The target was bS16, a protein of the small subunit of the bacterial ribosome. The binder was a nanobody of 118 residues, numbered here sequentially along its chain.

Target sequence: MAVKIRLKRMGSKRNPFYRIVVADSRSPRDGRSIEQIGTYNPVVNPVEVKIDEEKALDWMSKGAKPSDTVRNLFSNEGIMKKFHEQKNSK

Starting nanobody: QVQLVETGGGLVQAGGSLRLSCATSGFTFNSLREGWYRQAPGKERELVASILITGELVYADSVKGRFTISRDNAKNTISLEMNSLKPDDTAVYYCNIHRGSSGGGENWGQGTQVTVSS

Co-folded model of the target and the binder:
């Protein structure tokens, strides 16, 4: 089973809001997710990003693949650096 | 250190157009949010237009249909094309980039004045 970490768009057309979700890669993009691990609210000031870092790292250590956008979010928040550091120390 | 420099402001008659440009130093890929804010005298700074990390564009209701935000990655610029300008658009316009905690956080330019005469 291939597992992805992706954004799921919520909110109205004018007020975007995103959940960061772990999903089976075989599921439809708008289908059920395994777990929500964060949110991205780009319409508030300052921009609000909430990520359960421990869950993000754990899922990636189990082989979950973040989408390009999620990987960029994780990089902006320092999560990709921590993931690589944990991998190297093991 | 990220530096943001706005250009293109000035005095324009109502109904006119201006194009603002924001030059960014260094390479800023896929920021959490990039955009334009404005502040009129005695008011709080407000969002005008933004580009989200997903590529989605967001506009304030007051400028929707009149303003267009765009990014040129090759030139490292963020532009705001302003059409059908109104006196209420008079403000200092600021370029803003938010890169998250690892990328140096929120960055602002010095601002450029836009004045729309009636």
């Amino acid at each position: 089973m291939a597992v992805k970490i992706r954004l799921k768009r919520m909110g109205s057309k004018r007020n975007p809001f995103y959940r960061i979700v772990v999903a089976d890669s075989r599921s439809p993009r708008d289908g059920r997710s395994i777990e929500q691990i964060g949110t991205y609210n780009p319409v508030v000031n300052p921009v609000e990003v909430k990520i359960d870092e421990e869950k993000a790292l754990d899922w990636m250590s189990k082989g979950a693949k973040p989408s390009d956008t999620v990987r960029n979010l994780f990089s902006n928040e320092g999560i990709m650096k921590k993931f690589h550091e944990q991998k190297n120390s093991k | 250190q990220v530096q943001l420099v706005e250009t293109g402001g000035g005095l324009v008659q109502a109904g006119g157009s201006l194009r603002l440009s924001c030059a960014t130093s260094g390479f800023t890929f896929n920021s959490l949010r990039e955009g334009w804010y404005r502040q009129a005298p005695g008011k709080e700074r407000e969002l005008v237009a933004s580009i989200l990390i997903t590529g989605e564009l967001v506009y304030a209701d007051s400028v929707k249909g009149r303003f267009t935000i765009s990014r040129d990655n090759a030139k490292n610029t963020i532009s705001l094309e302003m059409n059908s300008l109104k006196p209420d658009d008079t403000a200092v316009y600021y370029c803003n980039i938010h890169r998250g905690s690892s990328g140096g956080g929120e960055n602002w330019g010095q601002g450029t004045q836009v004045t729309v005469s009636s």

The site on the target combined a helical stretch (T69, N72, L73, S75, N76 and E77), strand residues (L7, P16, Y18, Y40 and V49) and loop residues (P42, V43, N45, P46, V47 and G78). At the start, the nanobody's CDR2 lay against the target's two tyrosines, CDR1 reached from V47 to the helix, and CDR3 met V47, N76 and E77. All structures and outcomes here came from computation, and none was measured in an experiment. Each trial mutated the parent, meaning the best design up to that point.

The first trial made N30G in CDR1, and predicted affinity held. The asparagine had rested against the target's N72 while its backbone hydrogen-bonded to N76. Glycine gave up the N72 contact but kept the backbone bond, which suggested that the side chain contributed little. Nearby, the binder's R99 gained a backbone bond to the target's N76, while L32 and S102 lost their contacts with it. The parent stayed as it was.

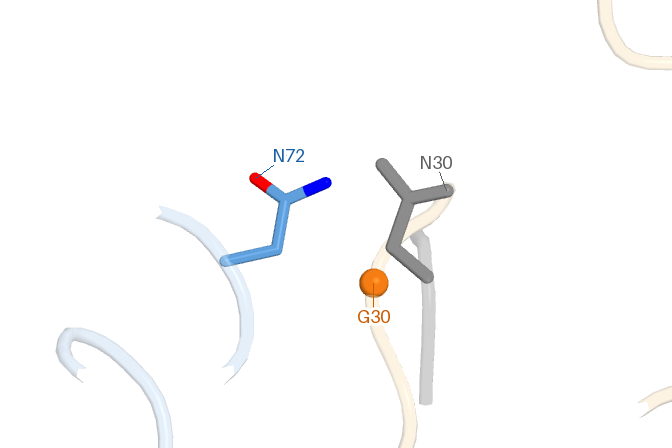
N30G beside the target's N72, with the old side chain in gray, the new one in orange and target residues in blue. In every panel, a dashed line is a polar contact in that particular model; the text counts only contacts that most of the models share.

The next variant carried T54I in CDR2 with R99N and S102R in CDR3, and it was predicted to bind far less tightly than the parent. It could not be placed reliably on the target. T54 had hydrogen-bonded to the target's Y18, which an isoleucine side chain cannot do. S102 had bonded to the backbones of the target's N76 and G78, while R99 had only grazed N76. Either lost polar contact could have mattered, but the mutations came together and were dropped together.

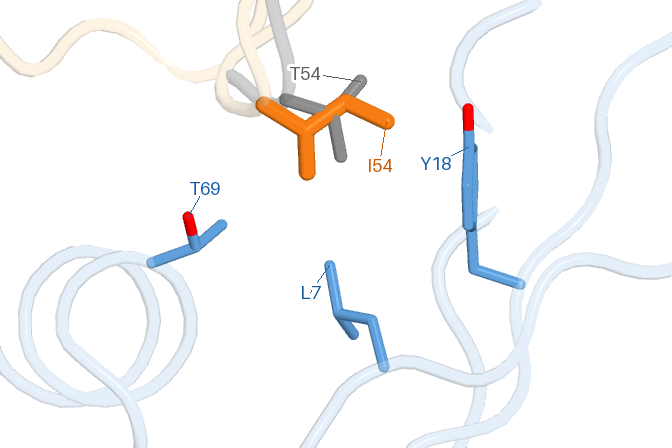
T54I, shown with the target's L7, Y18 and T69.

Trial 3 combined S31A in CDR1, I53L in CDR2, and H98Q and S102R in CDR3, and in the model the change seemed to help. Q98 kept the histidine's contact with the target's V47, reached P46 and hydrogen-bonded to the V47 backbone. A flexible amide is well suited to finding such an exposed backbone group. L53 still nestled against the target's Y40, T69 and L73, although it left N72. Position 31 remained marginal, and R102 made no lasting contact. Q98 offered a plausible explanation for the gain, but it was not tested alone. All four mutations entered the new parent.

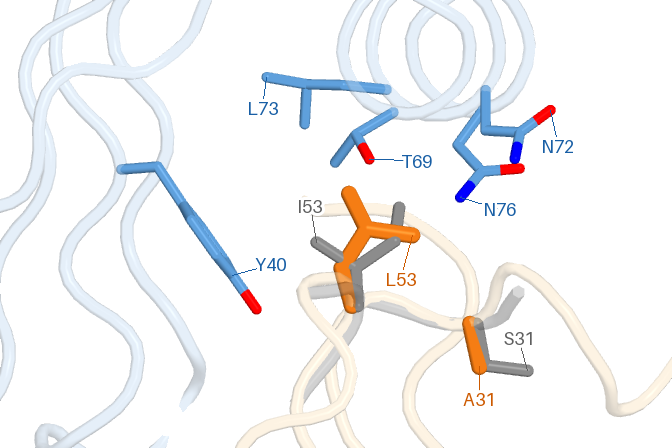
I53L and S31A, shown with the target's Y40, T69, N72, L73 and N76.

Compared with that parent, the binder carrying G100S in CDR3 showed a gain in predicted affinity. Glycine had merely brushed the target's N76 and E77. Serine hydrogen-bonded to the N76 backbone and to E77, so its small hydroxyl probably supplied a partner for polar groups already within reach. This was the only mutation in the trial, and it was carried forward.

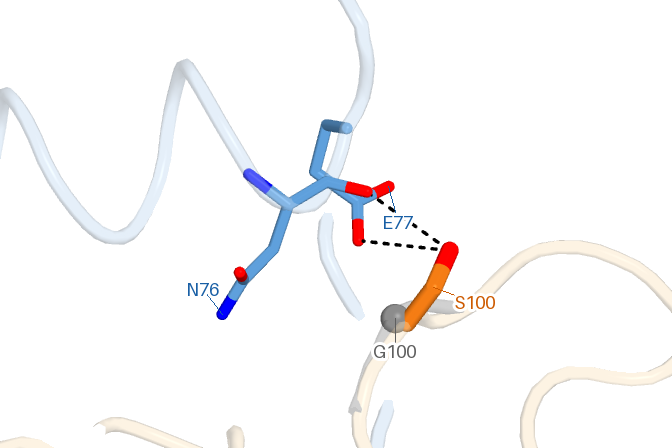
G100S, shown with the target's N76 and E77.

With A31P, L53Y and S101L, spread across the three CDRs, predicted affinity fell sharply. Y53 actually touched more of the target than leucine had, adding N72 and hydrogen bonds to the T69 and L73 backbones. But L101 kept only the contact with the target's V49, losing the serine's hydrogen bonds to E77. P31 drifted from the target's N76, and the binder's R99 lost its backbone bond there. The tyrosine's extra contacts did not rescue the set, possibly because the polar hold on the helix had loosened. The parent was retained.

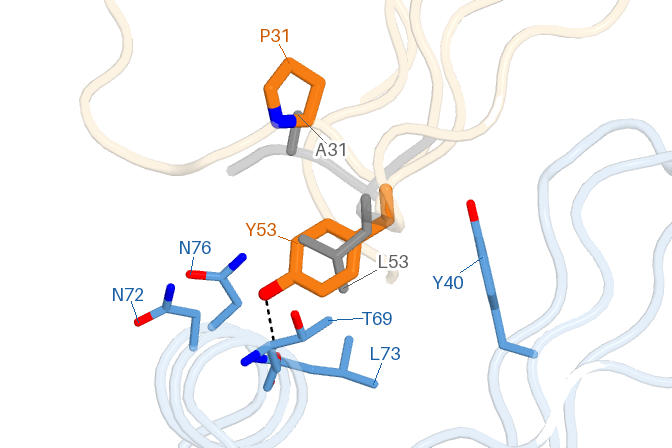
L53Y and A31P, shown with the target's Y40, T69, N72, L73 and N76.

The variant with N30Q, L52D, T54G and R99Q was expected to bind less tightly than the parent. In CDR2, G54 lost the threonine's hydrogen bond to the target's Y18. D52 formed its own bond to that tyrosine but let go of P16. The binder's E56 also lost its Y18 bond, and framework D61 lost a salt bridge to the target's R14. Q30 left the target's N72, while Q99 still bonded to N76. The disturbance around Y18 was a reasonable suspect, though no single cause was isolated, and nothing was kept.

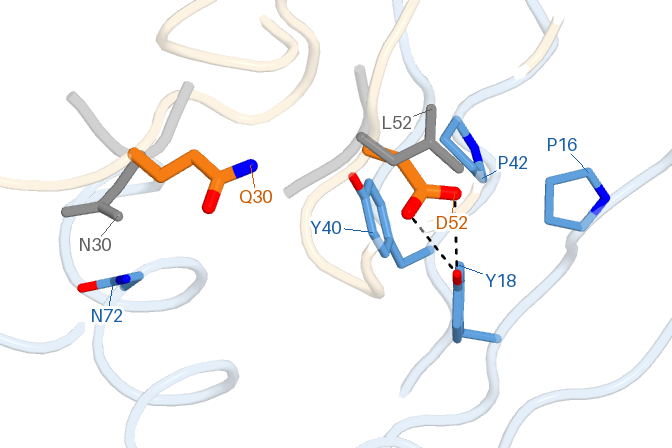
L52D and N30Q, shown with the target's P16, Y18, Y40, P42 and N72.

Trial 7 tried N30G on the current parent, and it seemed to do nothing to predicted binding. Here the asparagine had a hydrogen bond to the target's N72 as well as close contact with it. Glycine removed both and preserved the backbone bond to N76, again suggesting that the main chain did the useful work at this position. The parent was unchanged.

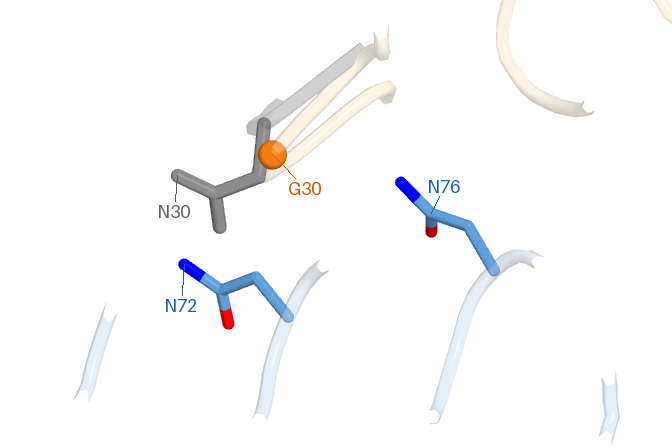
N30G, shown with the target's N72 and N76.

Next to the parent, the binder carrying L32G, S100A and R102P showed a large loss of predicted affinity, and no dependable complex emerged. L32 in CDR1 had sat against the target's Y40, V47 and V49, a greasy patch that glycine has no side chain to cover. Alanine removed the S100 hydroxyl that reached the target's N76 and E77. R102, which in this parent formed a salt bridge with the target's E53 and bonded to the E77 backbone, became an uncharged, rigid proline. Any of these could have contributed, and all were discarded.

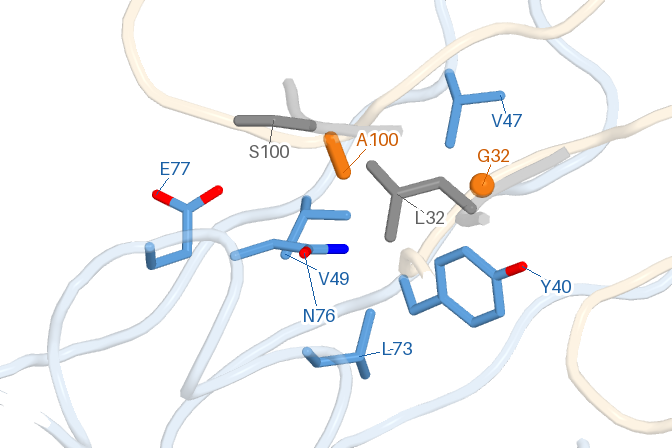
L32G and S100A, shown with the target's Y40, V47, V49, L73, N76 and E77.

As a result of T54Y alone, predicted affinity dropped steeply, and the model found no convincing pose. Threonine had lain against the target's Y18 and hydrogen-bonded to it. Tyrosine also has a hydroxyl, but at the far end of a large ring. Together with the earlier isoleucine and glycine variants, this suggested that the spot wanted a hydroxyl on a short side chain. T54 stayed.

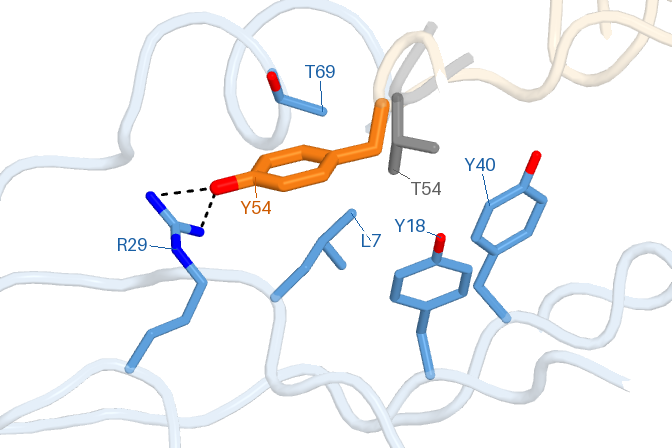
T54Y, shown with the target's L7, Y18, R29, Y40 and T69.

Trial 10 introduced N30R, L52S and G103P, one in each CDR, giving a variant predicted to bind more tightly than the parent. R30 used its backbone to bond to both N72 and N76 of the target. The smaller S52 kept contact with the target's P42 but not P16, and position 103 stayed off the interface. The binder's F29 settled against the target's S75 and N76, while L32 traded Y40 for N76. CDR1 appeared to have shifted toward the helix, although the contacts did not show which mutation was responsible. This variant became the parent.

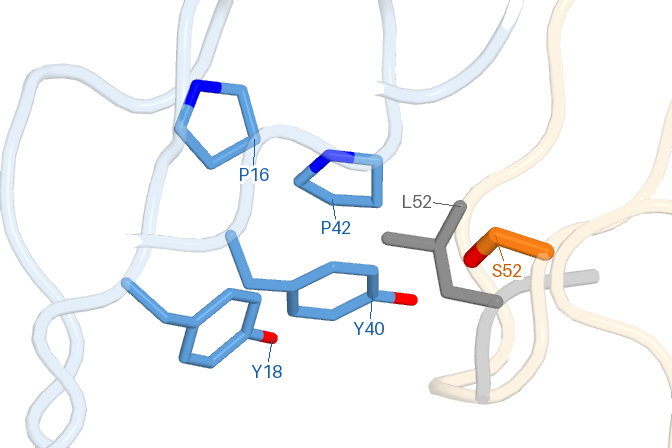
L52S, shown with the target's P16, Y18, Y40 and P42.

The S100E change appeared to make no difference to predicted affinity. In this parent, S100 bonded to the target's N76 backbone but no longer to E77. Glutamate lost that bond and only skimmed both residues, while the binder's S101 gained contact with the target's V49. Despite the earlier benefit of serine, its hydrogen bond seemed dispensable in this setting. The mutation was not adopted.

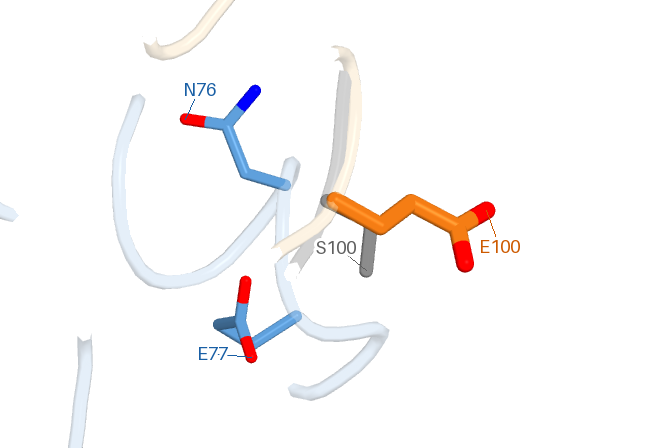
S100E, shown with the target's N76 and E77.

Relative to the parent, the binder carrying F29N in CDR1 showed essentially no change in predicted affinity. The phenylalanine ring had leaned on the target's S75 and N76, whereas asparagine made only glancing contact with these and N72. A ring lying on such polar residues probably added little. The parent kept F29.

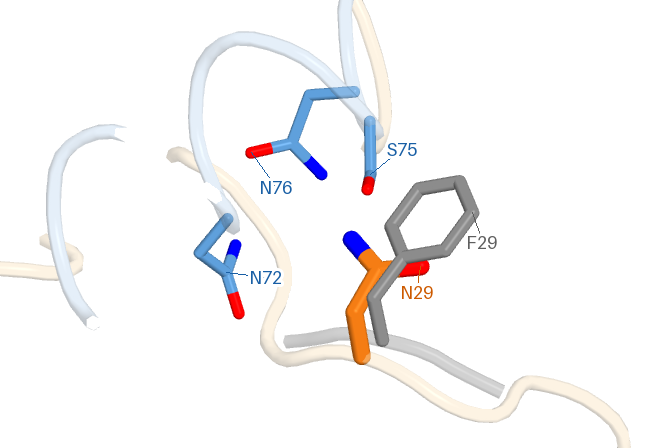
F29N, shown with the target's N72, S75 and N76.

After F29L, E56D and S101P, predicted affinity decreased greatly. L29 still touched the target's helix, at N72 and S75. In CDR2, the shorter D56 kept the hydrogen bond to the target's Y18 and gained a salt bridge to R9, but no longer reached P42 or V43. P101 touched the target's V47 and lost the serine's bonds to E77 and the V49 backbone, as might be expected of a residue with neither a hydroxyl nor a backbone NH. The binder's S100, T54 and Y37 lost hydrogen bonds too, although L32 and R33 gained some. As in trial 5, replacing S101 accompanied a large loss without being isolated as its cause. The variant was dropped.

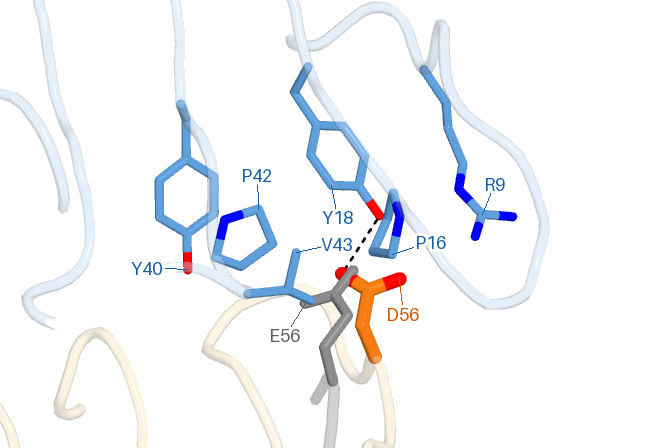
E56D, shown with the target's R9, P16, Y18, Y40, P42 and V43.

The F29Y, L32R and Q98Y variant was expected to bind much more weakly than the parent, and it had no trustworthy pose. Arginine put a charge where L32 had covered the target's V47 and V49. Tyrosine put a bulky ring where Q98 had bonded to the target's V47 backbone. Both looked more disruptive than adding a hydroxyl to F29, but that remained an inference. None was kept.

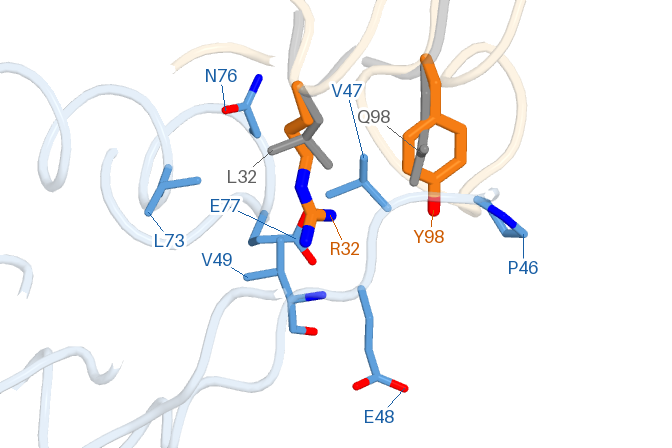
L32R and Q98Y, with the variant laid onto the parent's pose, shown with the target's P46, V47, E48, V49, L73, N76 and E77.

The combination of R30Y, L53D, S100Y and S101G seemed to hurt predicted binding badly, again leaving no reliable complex. L53 had fitted against the target's T69, N72 and L73, where a charged aspartate would probably be costly to bury. The CDR3 mutations removed both serines that bonded around the target's N76 and E77, while position 30 had bonded only through its backbone. These effects could not be separated, and the parent stood.

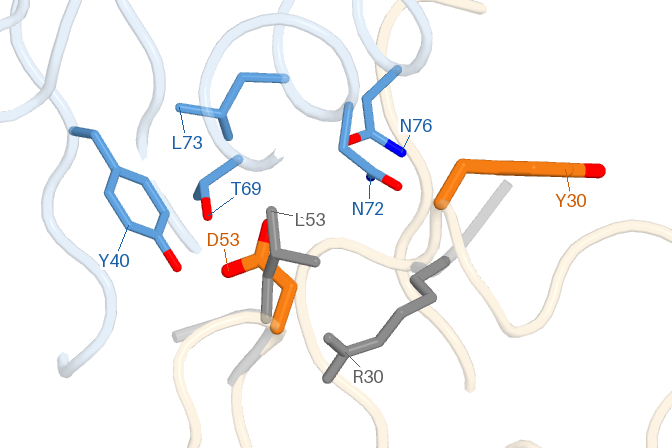
R30Y and L53D, with the variant laid onto the parent's pose, shown with the target's Y40, T69, N72, L73 and N76.

In comparison to the parent, the binder carrying R30G, R99L and R102S showed about the same predicted affinity. G30 kept the backbone bonds to the target's N72 and N76, and L99 kept the one to N76. R102 had by now been only lightly touching the target's E77 and G78, and serine made no stable contact. The three arginine side chains therefore seemed to contribute little, and the parent was not replaced.

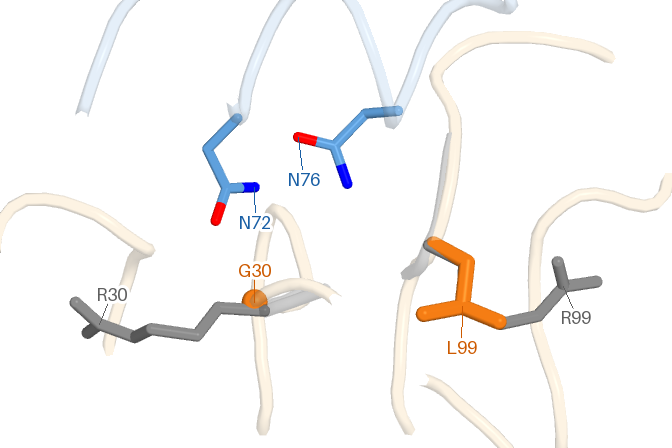
R30G and R99L, shown with the target's N72 and N76.

The best design overall came from trial 10. It carried N30R, S31A, L52S, I53L, H98Q, G100S, S102R and G103P, and it was predicted to bind far better than the starting nanobody, with a confidently modelled interface.

Final nanobody: QVQLVETGGGLVQAGGSLRLSCATSGFTFRALREGWYRQAPGKERELVASISLTGELVYADSVKGRFTISRDNAKNTISLEMNSLKPDDTAVYYCNIQRSSRPGGENWGQGTQVTVSS

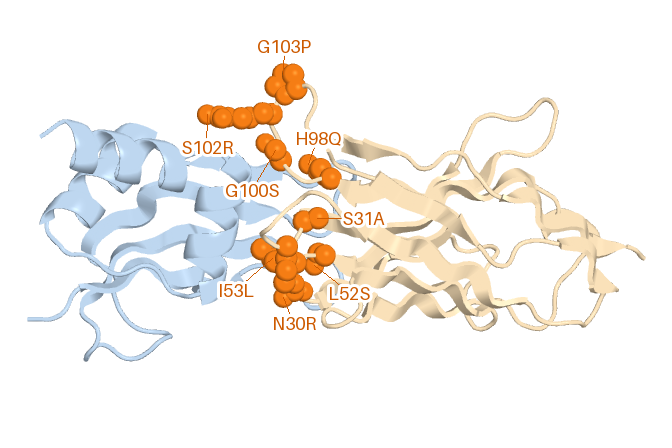
The final complex, with the target in pale blue, the binder in pale orange and the side chains that differ from the start as orange spheres.

Against this target, the predictions favored hydrophobic side chains on the greasy patches and compact polar ones around them. The best design had leucine at binder position 32 over the target's V47 and V49, and another at 53 against T69 and L73. Threonine at 54 sat by the target's Y18 and Y40, with E56 bonding to Y18 and reaching P42 and V43. The binder's R33 and Y37, never mutated, bonded to the target's N45. In CDR3, the favored arrangement had glutamine at 98 bonding to the target's V47 backbone and serine at 101 bonding to E77 and the V49 backbone. At 100, serine improved on glycine, although glutamate later did as well.

Binder positions 30 and 99 appeared to hold the target's helix through their backbones, leaving the side chains fairly free, and 29 and 102 also tolerated change. The clearest thing to avoid was a bulky ring at 54. The predictions also argued against a charge at 32 or 53, glycine at 32, and losing the serine at 101, though that evidence came only from variants with several mutations at once.